A tryptophan on a loop between helices marks this site on a DUF982 domain-containing protein from Mesorhizobium. The helices beside it present leucine and isoleucine side chains, bordered by arginines, lysines and glutamates.

Target sequence: MAGDLDAKRWKSYVRVELGGRDKRINIPSTRAAAECLLRSWPTDWGPRHKQAREACIAVLKGEQPPEFARQAFVEAAREAGILVVGVFPG

Starting nanobody (VHH): QVQLVESGGGLVQAGGSLRLSCAASGFTDDNIITAWFRRAPGKEREFVAAIIWELDLAFYTDSVKGRFTISRDHAKNTVSLQMNSLRPEDTAVYYCATLPVNESEKYWGQGTRVTVSA

Backbone model:
């Protein structure tokens, strides 16, 4: 259980803004990214959102490494205009 | 070809329980996401819960955590929302939405009304 969660954490988190500066959150893992995509997405779902959902599921199934989902999530966040650019410790 | 059949809505007293069901057919694989949304009178539709079928991985909005449980019956290809400790503010039309992972468009049910009386 704990090992599965640790294996899916990203080396560095992705920060997103969901409705304003008071709603910035850090996405540290593929599971958290999937939750964000499904629960909290602030825009219509574009092609990068689709790719991110697919990538998150592939990683959670063990078919791809965690970075695969992280990269796809970054592109979805950029497409939606919510990506917070910066260097964050992982 | 994709069909969603919702059931389980009704009238219940505060503190009571209801179980909603959503049966989905016409999909060709297990990479499906099912979500419940609700629309209260005078409000916009809001997310309640979602499950990723193949992973049995569930997500909830904060106001229902600990009270609602979304689950999948693998044998029947149905998704259920068990709603416990119901409150009057849970009164809404509840919509089942199903999204194959590789598609951009959600499929919606017609909704089932849940009324929680004080």
């Amino acid at each position: 259980m704990a090992g599965d969660l640790d294996a899916k954490r990203w080396k560095s988190y992705v920060r997103v803004e969901l409705g304003g500066r008071d709603k910035r959150i850090n996405i540290p893992s593929t599971r958290a990214a999937a939750e964000c995509l499904l629960r909290s997405w602030p825009t219509d779902w574009g092609p990068r959102h689709k790719q991110a959902r697919e990538a998150c599921i592939a990683v959670l199934k063990g078919e791809q490494p965690p970075e695969f989902a992280r990269q796809a999530f970054v592109e979805a966040a950029r497409e939606a205009g919510i990506l917070v650019v910066g260097v964050f410790p992982g | 070809q994709v069909q969603l059949v919702e059931s389980g809505g009704g009238l219940v007293q505060a503190g009571g329980s209801l179980r909603l069901s959503c049966a989905a057919s016409g999909f060709t694989d297990d990479n499906i996401i099912t979500a419940w949304f609700r629309r209260a009178p005078g409000k916009e539709r809001e997310f309640v819960a979602a499950i990723i079928w193949e992973l049995d991985l569930a997500f909830y909005t904060d106001s229902v955590k600990g009270r609602f449980t979304i689950s999948r019956d693998h044998a029947k290809n149905t998704v259920s929302l068990q709603m416990n400790s119901l409150r009057p503010e849970d009164t809404a039309v509840y919509y089942c939405a199903t999204l194959p992972v590789n598609e951009s468009e959600k499929y919606w049910g017609q909704g089932t009304r849940v009324t929680v009386s004080a």

Every structure and effect described here comes from a computed prediction of the interface, with nothing measured. Numbering is sequential along each chain and follows no antibody scheme.

In the starting design, binder I33 in CDR1 and I52, L55 and F59 in CDR2 cover the helical surface around target L38, I57 and L60. CDR3 reaches target W45 and R53, while binder E54 and D62 form salt bridges with target K61 and R39, respectively. Each variant is made from and compared with the current lead, the best design up to that point.

The CDR1 replacement I33F is expected to give a weaker binder than the starting design. Isoleucine rests against target L38, whereas the phenylalanine variant cannot be placed reliably on the target. The ring may need more room than this spot offers.

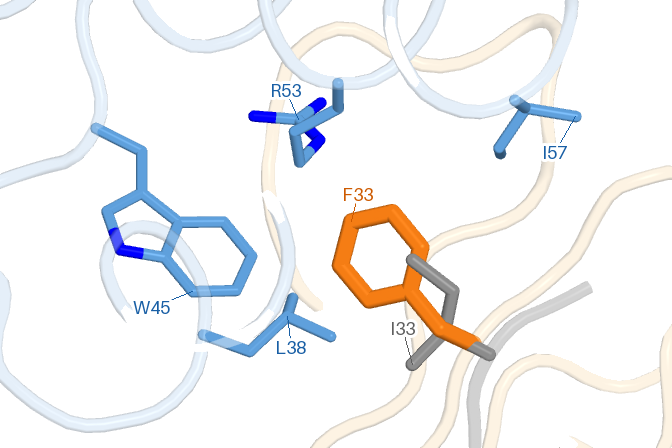
Binder replacement I33F near target L38, W45, R53 and I57, with the old side chain in gray, the new one in orange and target residues in blue. The close-ups each come from a single predicted structure, whose polar contacts are dashed; the text goes by what most predictions agree on, which may be fewer bonds.

With N31Y+E54Y+F59L, the nanobody is expected to be a far weaker binder. In the current lead, N31 grazes target I57 and K61, E54 pairs with K61, and F59 lies across target A34, E35 and L38. The variant has no dependable pose, so the effects of added bulk, a lost charge and a lost ring cannot be separated.

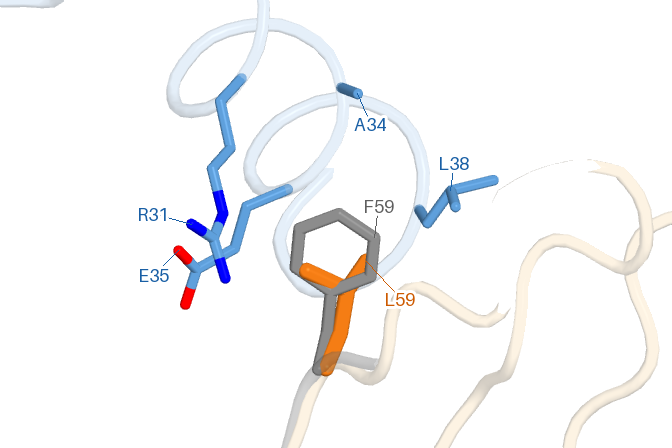
F59L beside target R31, A34, E35 and L38, with the variant laid onto the earlier design's pose.

E54A, in CDR2, is expected to make a stronger binder and becomes the current lead. Glutamate lies against target K61 and forms a salt bridge with it, while alanine hardly reaches it. An exposed salt bridge often gains little over contact with water, but the contacts do not explain why removing this one helps.

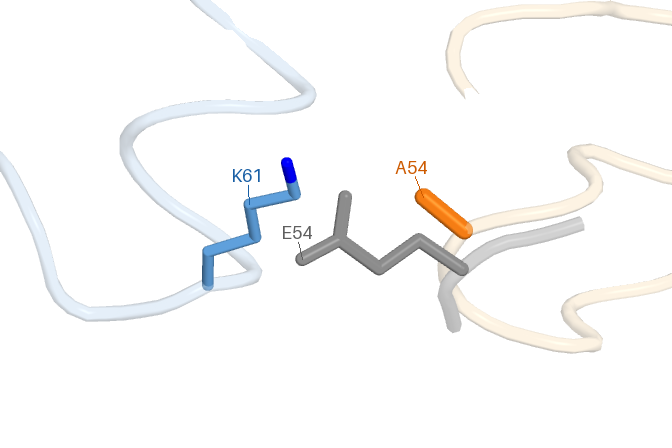
E54A next to target K61.

N31Y on its own is expected to yield a much weaker binder. The small CDR1 asparagine only brushes target I57, and with tyrosine the binding arrangement becomes uncertain. A lightly contacting position may still lack space for a ring, and this replacement could account for much of the earlier loss with N31Y+E54Y+F59L.

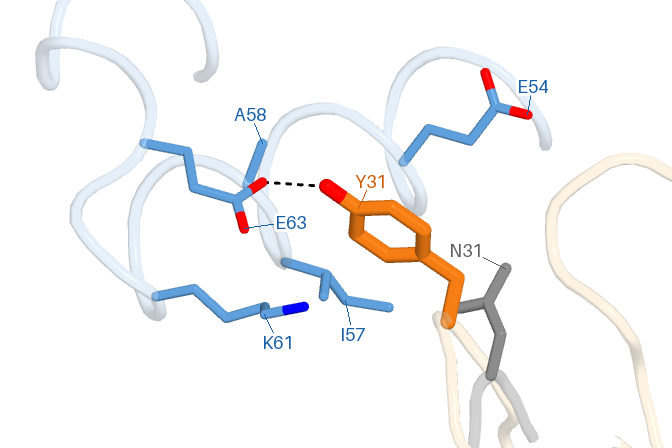
N31Y among target E54, I57, A58, K61 and E63.

The CDR3 variant N102T is expected to bind about as well as the current lead and is not carried forward. Asparagine and threonine both make only glancing contact with target K50 and E54, which suggests that either small polar side chain suits this edge of the site.

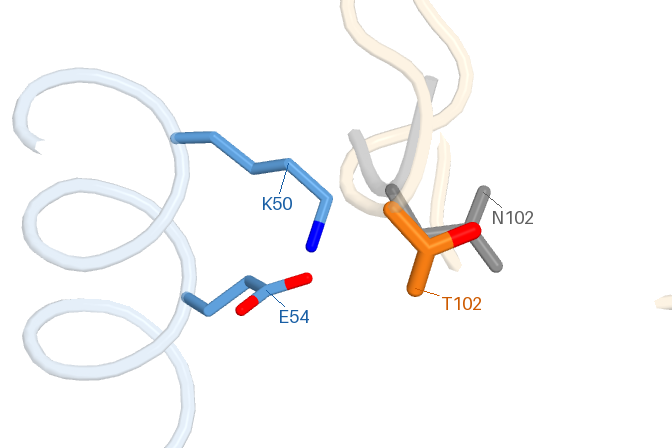
N102T near target K50 and E54.

A far weaker binder is expected from N31R+I33E+F59Y. Binder N31 sits at the fringe of target I57, and I33 and F59 both press on target L38, but no trustworthy pose shows where their replacements go. A carboxylate beside that leucine is plausibly costly, although the other replacements may contribute.

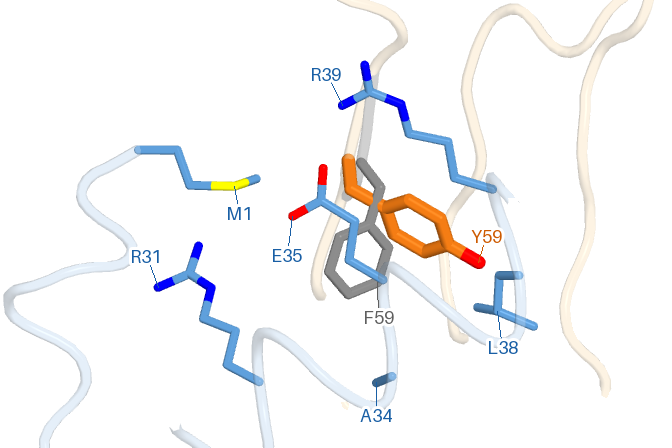
F59Y near target R31, A34, E35, L38 and R39, with the variant superimposed on the earlier design's pose.

I32R is expected to produce a weaker binder. Neither side chain at this CDR1 position keeps up contact with the target, yet binder I52 loses its packing against target L38, and binder V101 loses both its packing and its backbone hydrogen bond with target R53. The isoleucine probably helps to hold the neighboring loops in shape.

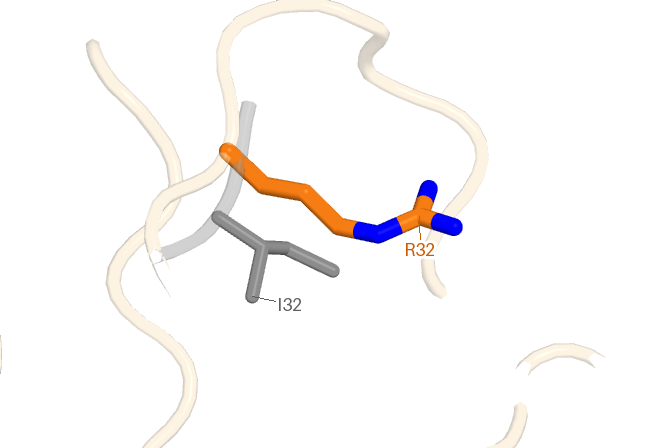
I32R, with no target residue close enough to be drawn.

Combining L57Y+V101E+K106Y is expected to make a much weaker binder. In CDR2, Y57 keeps the leucine's contact with target R31 and adds packing and a hydrogen bond with target E35. Y106 lies against target W45 as the lysine does, and binder N31 gains a hydrogen bond to target K61. E101, however, gives up the valine's backbone hydrogen bond to target R53 and its packing against R53, E54 and I57. That loss in CDR3 likely outweighs the gains, though V101E is not tested alone.

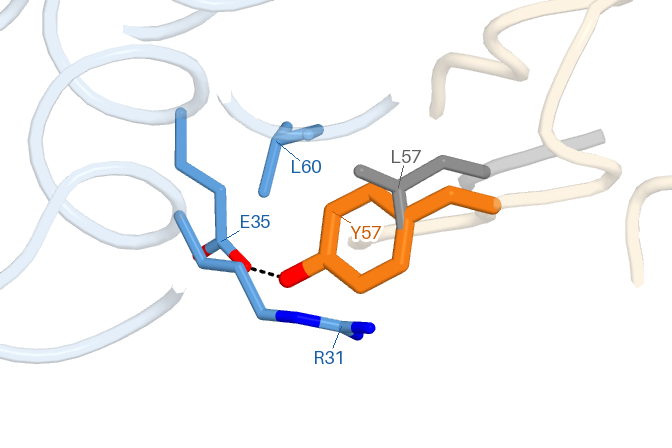
L57Y beside target R31, E35 and L60.

The variant A54E+L99V+P100Y is expected to be a stronger binder, and all three replacements pass into the current lead. Glutamate returns to position 54 and restores the salt bridge with target K61. In CDR3, V99 keeps the leucine's contact with target W45 but no longer packs against target R53, and Y100 only skims R53, as proline does. Since removing the glutamate helps in the starting design, the CDR3 pair may be the source of the gain, but no variant isolates either member.

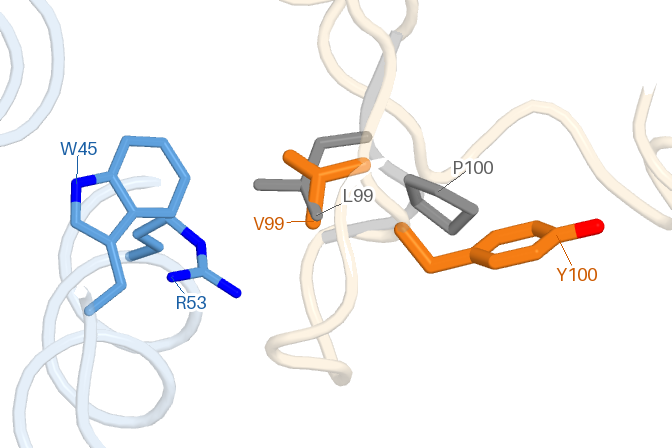
L99V+P100Y near target W45 and R53.

I52L, in CDR2, is expected to leave a far weaker binder. Isoleucine fits against target L38 and I57, whereas leucine scarcely meets either. The two side chains share a size and a nonpolar character, so the position of the branch appears to decide the fit at the center of the patch.

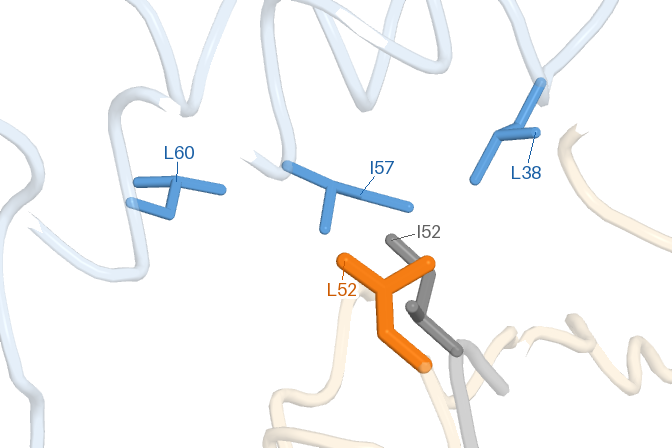
I52L with target L38, I57 and L60.

For L55D, the expectation is a much weaker binder. This CDR2 leucine lies against target L60, and the aspartate variant finds no reliable placement. A short, charged side chain presumably loses the hydrophobic contact and is costly to strip of water, even with target K61 nearby.

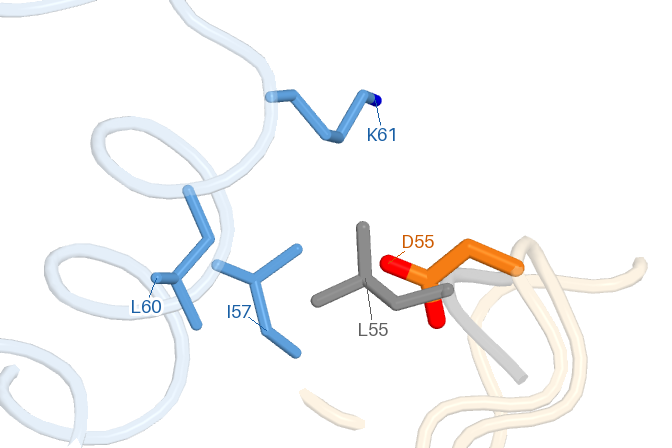
L55D near target I57, L60 and K61.

V101I is expected to give a weaker binder. Both CDR3 residues make a backbone hydrogen bond to target R53 and sit against target R53, E54 and I57, so the contacts do not explain the difference. The extra carbon may crowd a space that valine already fills.

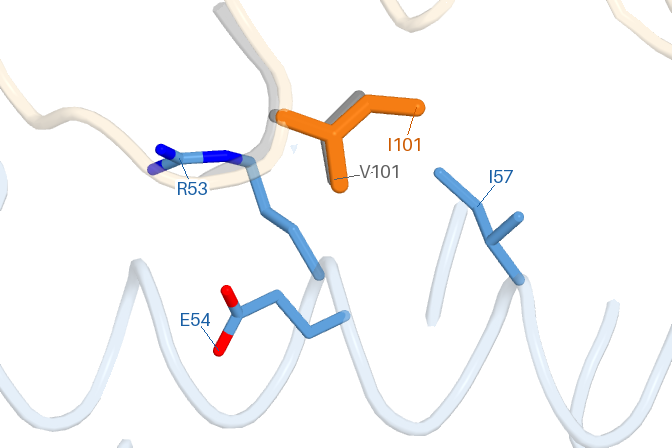
V101I beside target R53, E54 and I57.

With F59Y alone, a far weaker binder is expected. Tyrosine keeps the phenylalanine's contacts with target R31, A34, E35 and L38, and even adds a hydrogen bond to the backbone of R31. Burying the hydroxyl, or shifting the ring to accommodate it, may cost more than the bond returns. The same replacement may also contribute to the loss with N31R+I33E+F59Y.

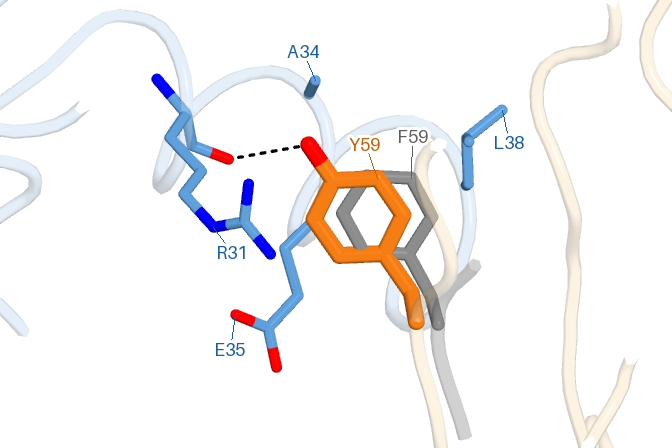
F59Y with target R31, A34, E35 and L38.

A50F+L55M+V101E is expected to be a much weaker binder. In the current lead, A50 in CDR2 just reaches target L38, L55 meets target L60, and V101 lies along target R53, E54 and I57. The variant's pose is too uncertain to interpret. V101E again accompanies a large loss, perhaps through repulsion from target E54, but crowding by the new phenylalanine is also plausible.

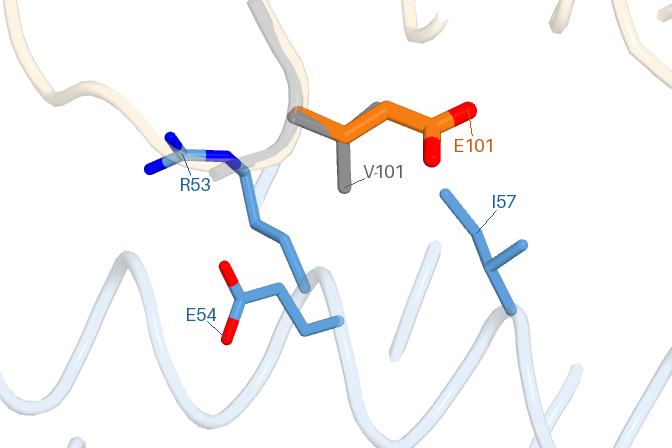
V101E near target R53, E54 and I57.

The replacement F59W is expected to make a far weaker binder. Phenylalanine spans target R31, A34, E35 and L38, while tryptophan leaves the complex without a well-defined arrangement. Taken with F59Y, this suggests a surface that fits a plain phenyl ring and tolerates little added size or polarity.

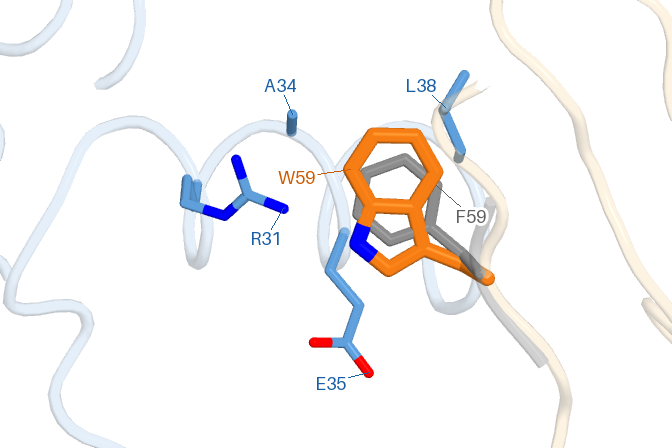
F59W beside target R31, A34, E35 and L38.

From L57K+A58L+F59V, all in CDR2, a much weaker binder is expected. In the current lead, L57 lightly contacts target R31 and L60, the A58 backbone hydrogen-bonds to R31, and F59 covers the adjoining helix. No convincing pose emerges for the variant. Valine probably covers too little of that helix, and lysine may be repelled by target R31, but their shares of the loss are unknown.

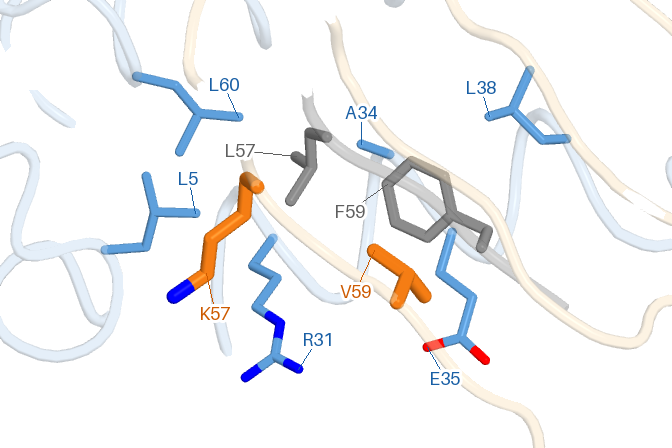
L57K+F59V among target R31, A34, E35, L38 and L60.

S104N, in CDR3, is expected to yield a stronger binder and joins the current lead. Serine makes only faint contact with target W45, G46, K50 and R53. Asparagine settles against W45 and forms hydrogen bonds to the backbone of W45 and G46, as well as to R53. Its longer side chain, with an amide that both donates and accepts hydrogen bonds, seems able to bridge the target's loop and helix where serine falls short.

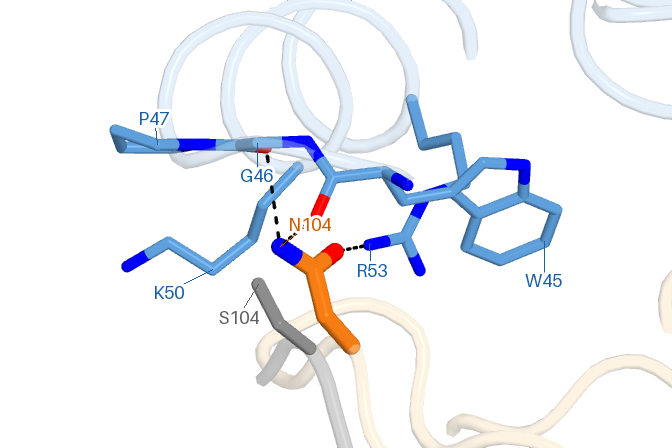
S104N near target W45, G46, P47, K50 and R53.

With A58E+V101Q+N102W, the design is expected to be a weaker binder, so the current lead stands. E58 makes a backbone hydrogen bond to target R31, which alanine only grazes in this lead, and W102 lies against target E54 more fully than asparagine does. Q101 retains the backbone hydrogen bond to target R53 and the contact with I57, but loses the valine's packing against E54. A cost from replacing valine would agree with the other variants at 101, although it is not isolated here.

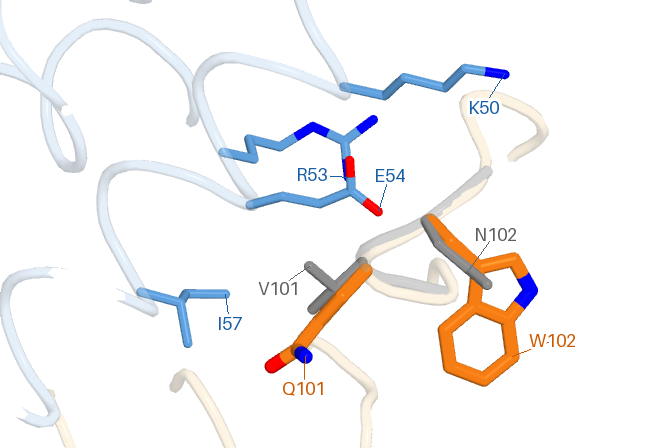
V101Q+N102W beside target K50, R53, E54 and I57.

The best design overall carries L99V+P100Y+S104N, with position 54 back at its original glutamate. It is expected to be a far stronger binder than the starting design, and its interface is predicted with confidence.

Final sequence: QVQLVESGGGLVQAGGSLRLSCAASGFTDDNIITAWFRRAPGKEREFVAAIIWELDLAFYTDSVKGRFTISRDHAKNTVSLQMNSLRPEDTAVYYCATVYVNENEKYWGQGTRVTVSA

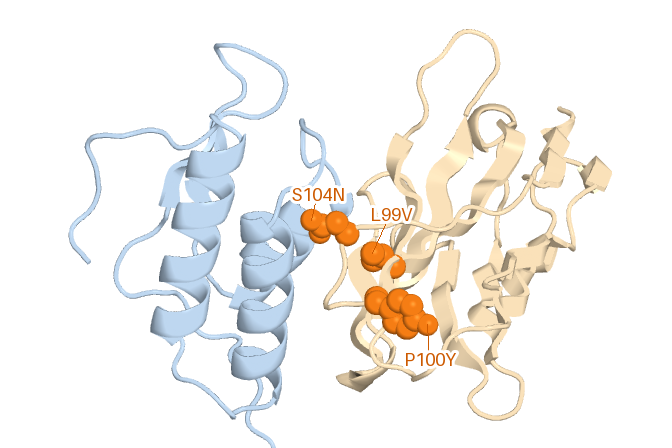
The whole final complex, with the target in pale blue, the binder in pale orange and the side chains that differ from the start as orange spheres.

Against this target, the predictions favor closely fitted nonpolar side chains over the helices: binder I33 on target L38, I52 on L38 and I57, L55 on I57 and L60, and F59 across R31, A34, E35 and L38. In CDR3 they favor valine at 101 against target E54 and I57, and asparagine at 104 linking the backbone of target W45 and G46 to R53. In the best design, the backbone of binder Y100, V101 and E103 also holds target R53, while binder V99 and K106 lie against W45. At the rim, framework F47 meets target L38 and R39, and D62 pairs with R39, though neither position is varied. The salt bridge from binder E54 to target K61 appears dispensable, and position 102 accepts asparagine or threonine.

The predictions disfavor tyrosine at binder position 31, phenylalanine at 33, arginine at 32 and aspartate at 55, and every combination that puts a polar residue at 101 fares worse. They also argue against seemingly conservative replacements in the core, namely I52L, F59Y, F59W and V101I. Keeping those shapes intact and placing new hydrogen bonds at the target's W45 loop is the pattern the predictions favor most.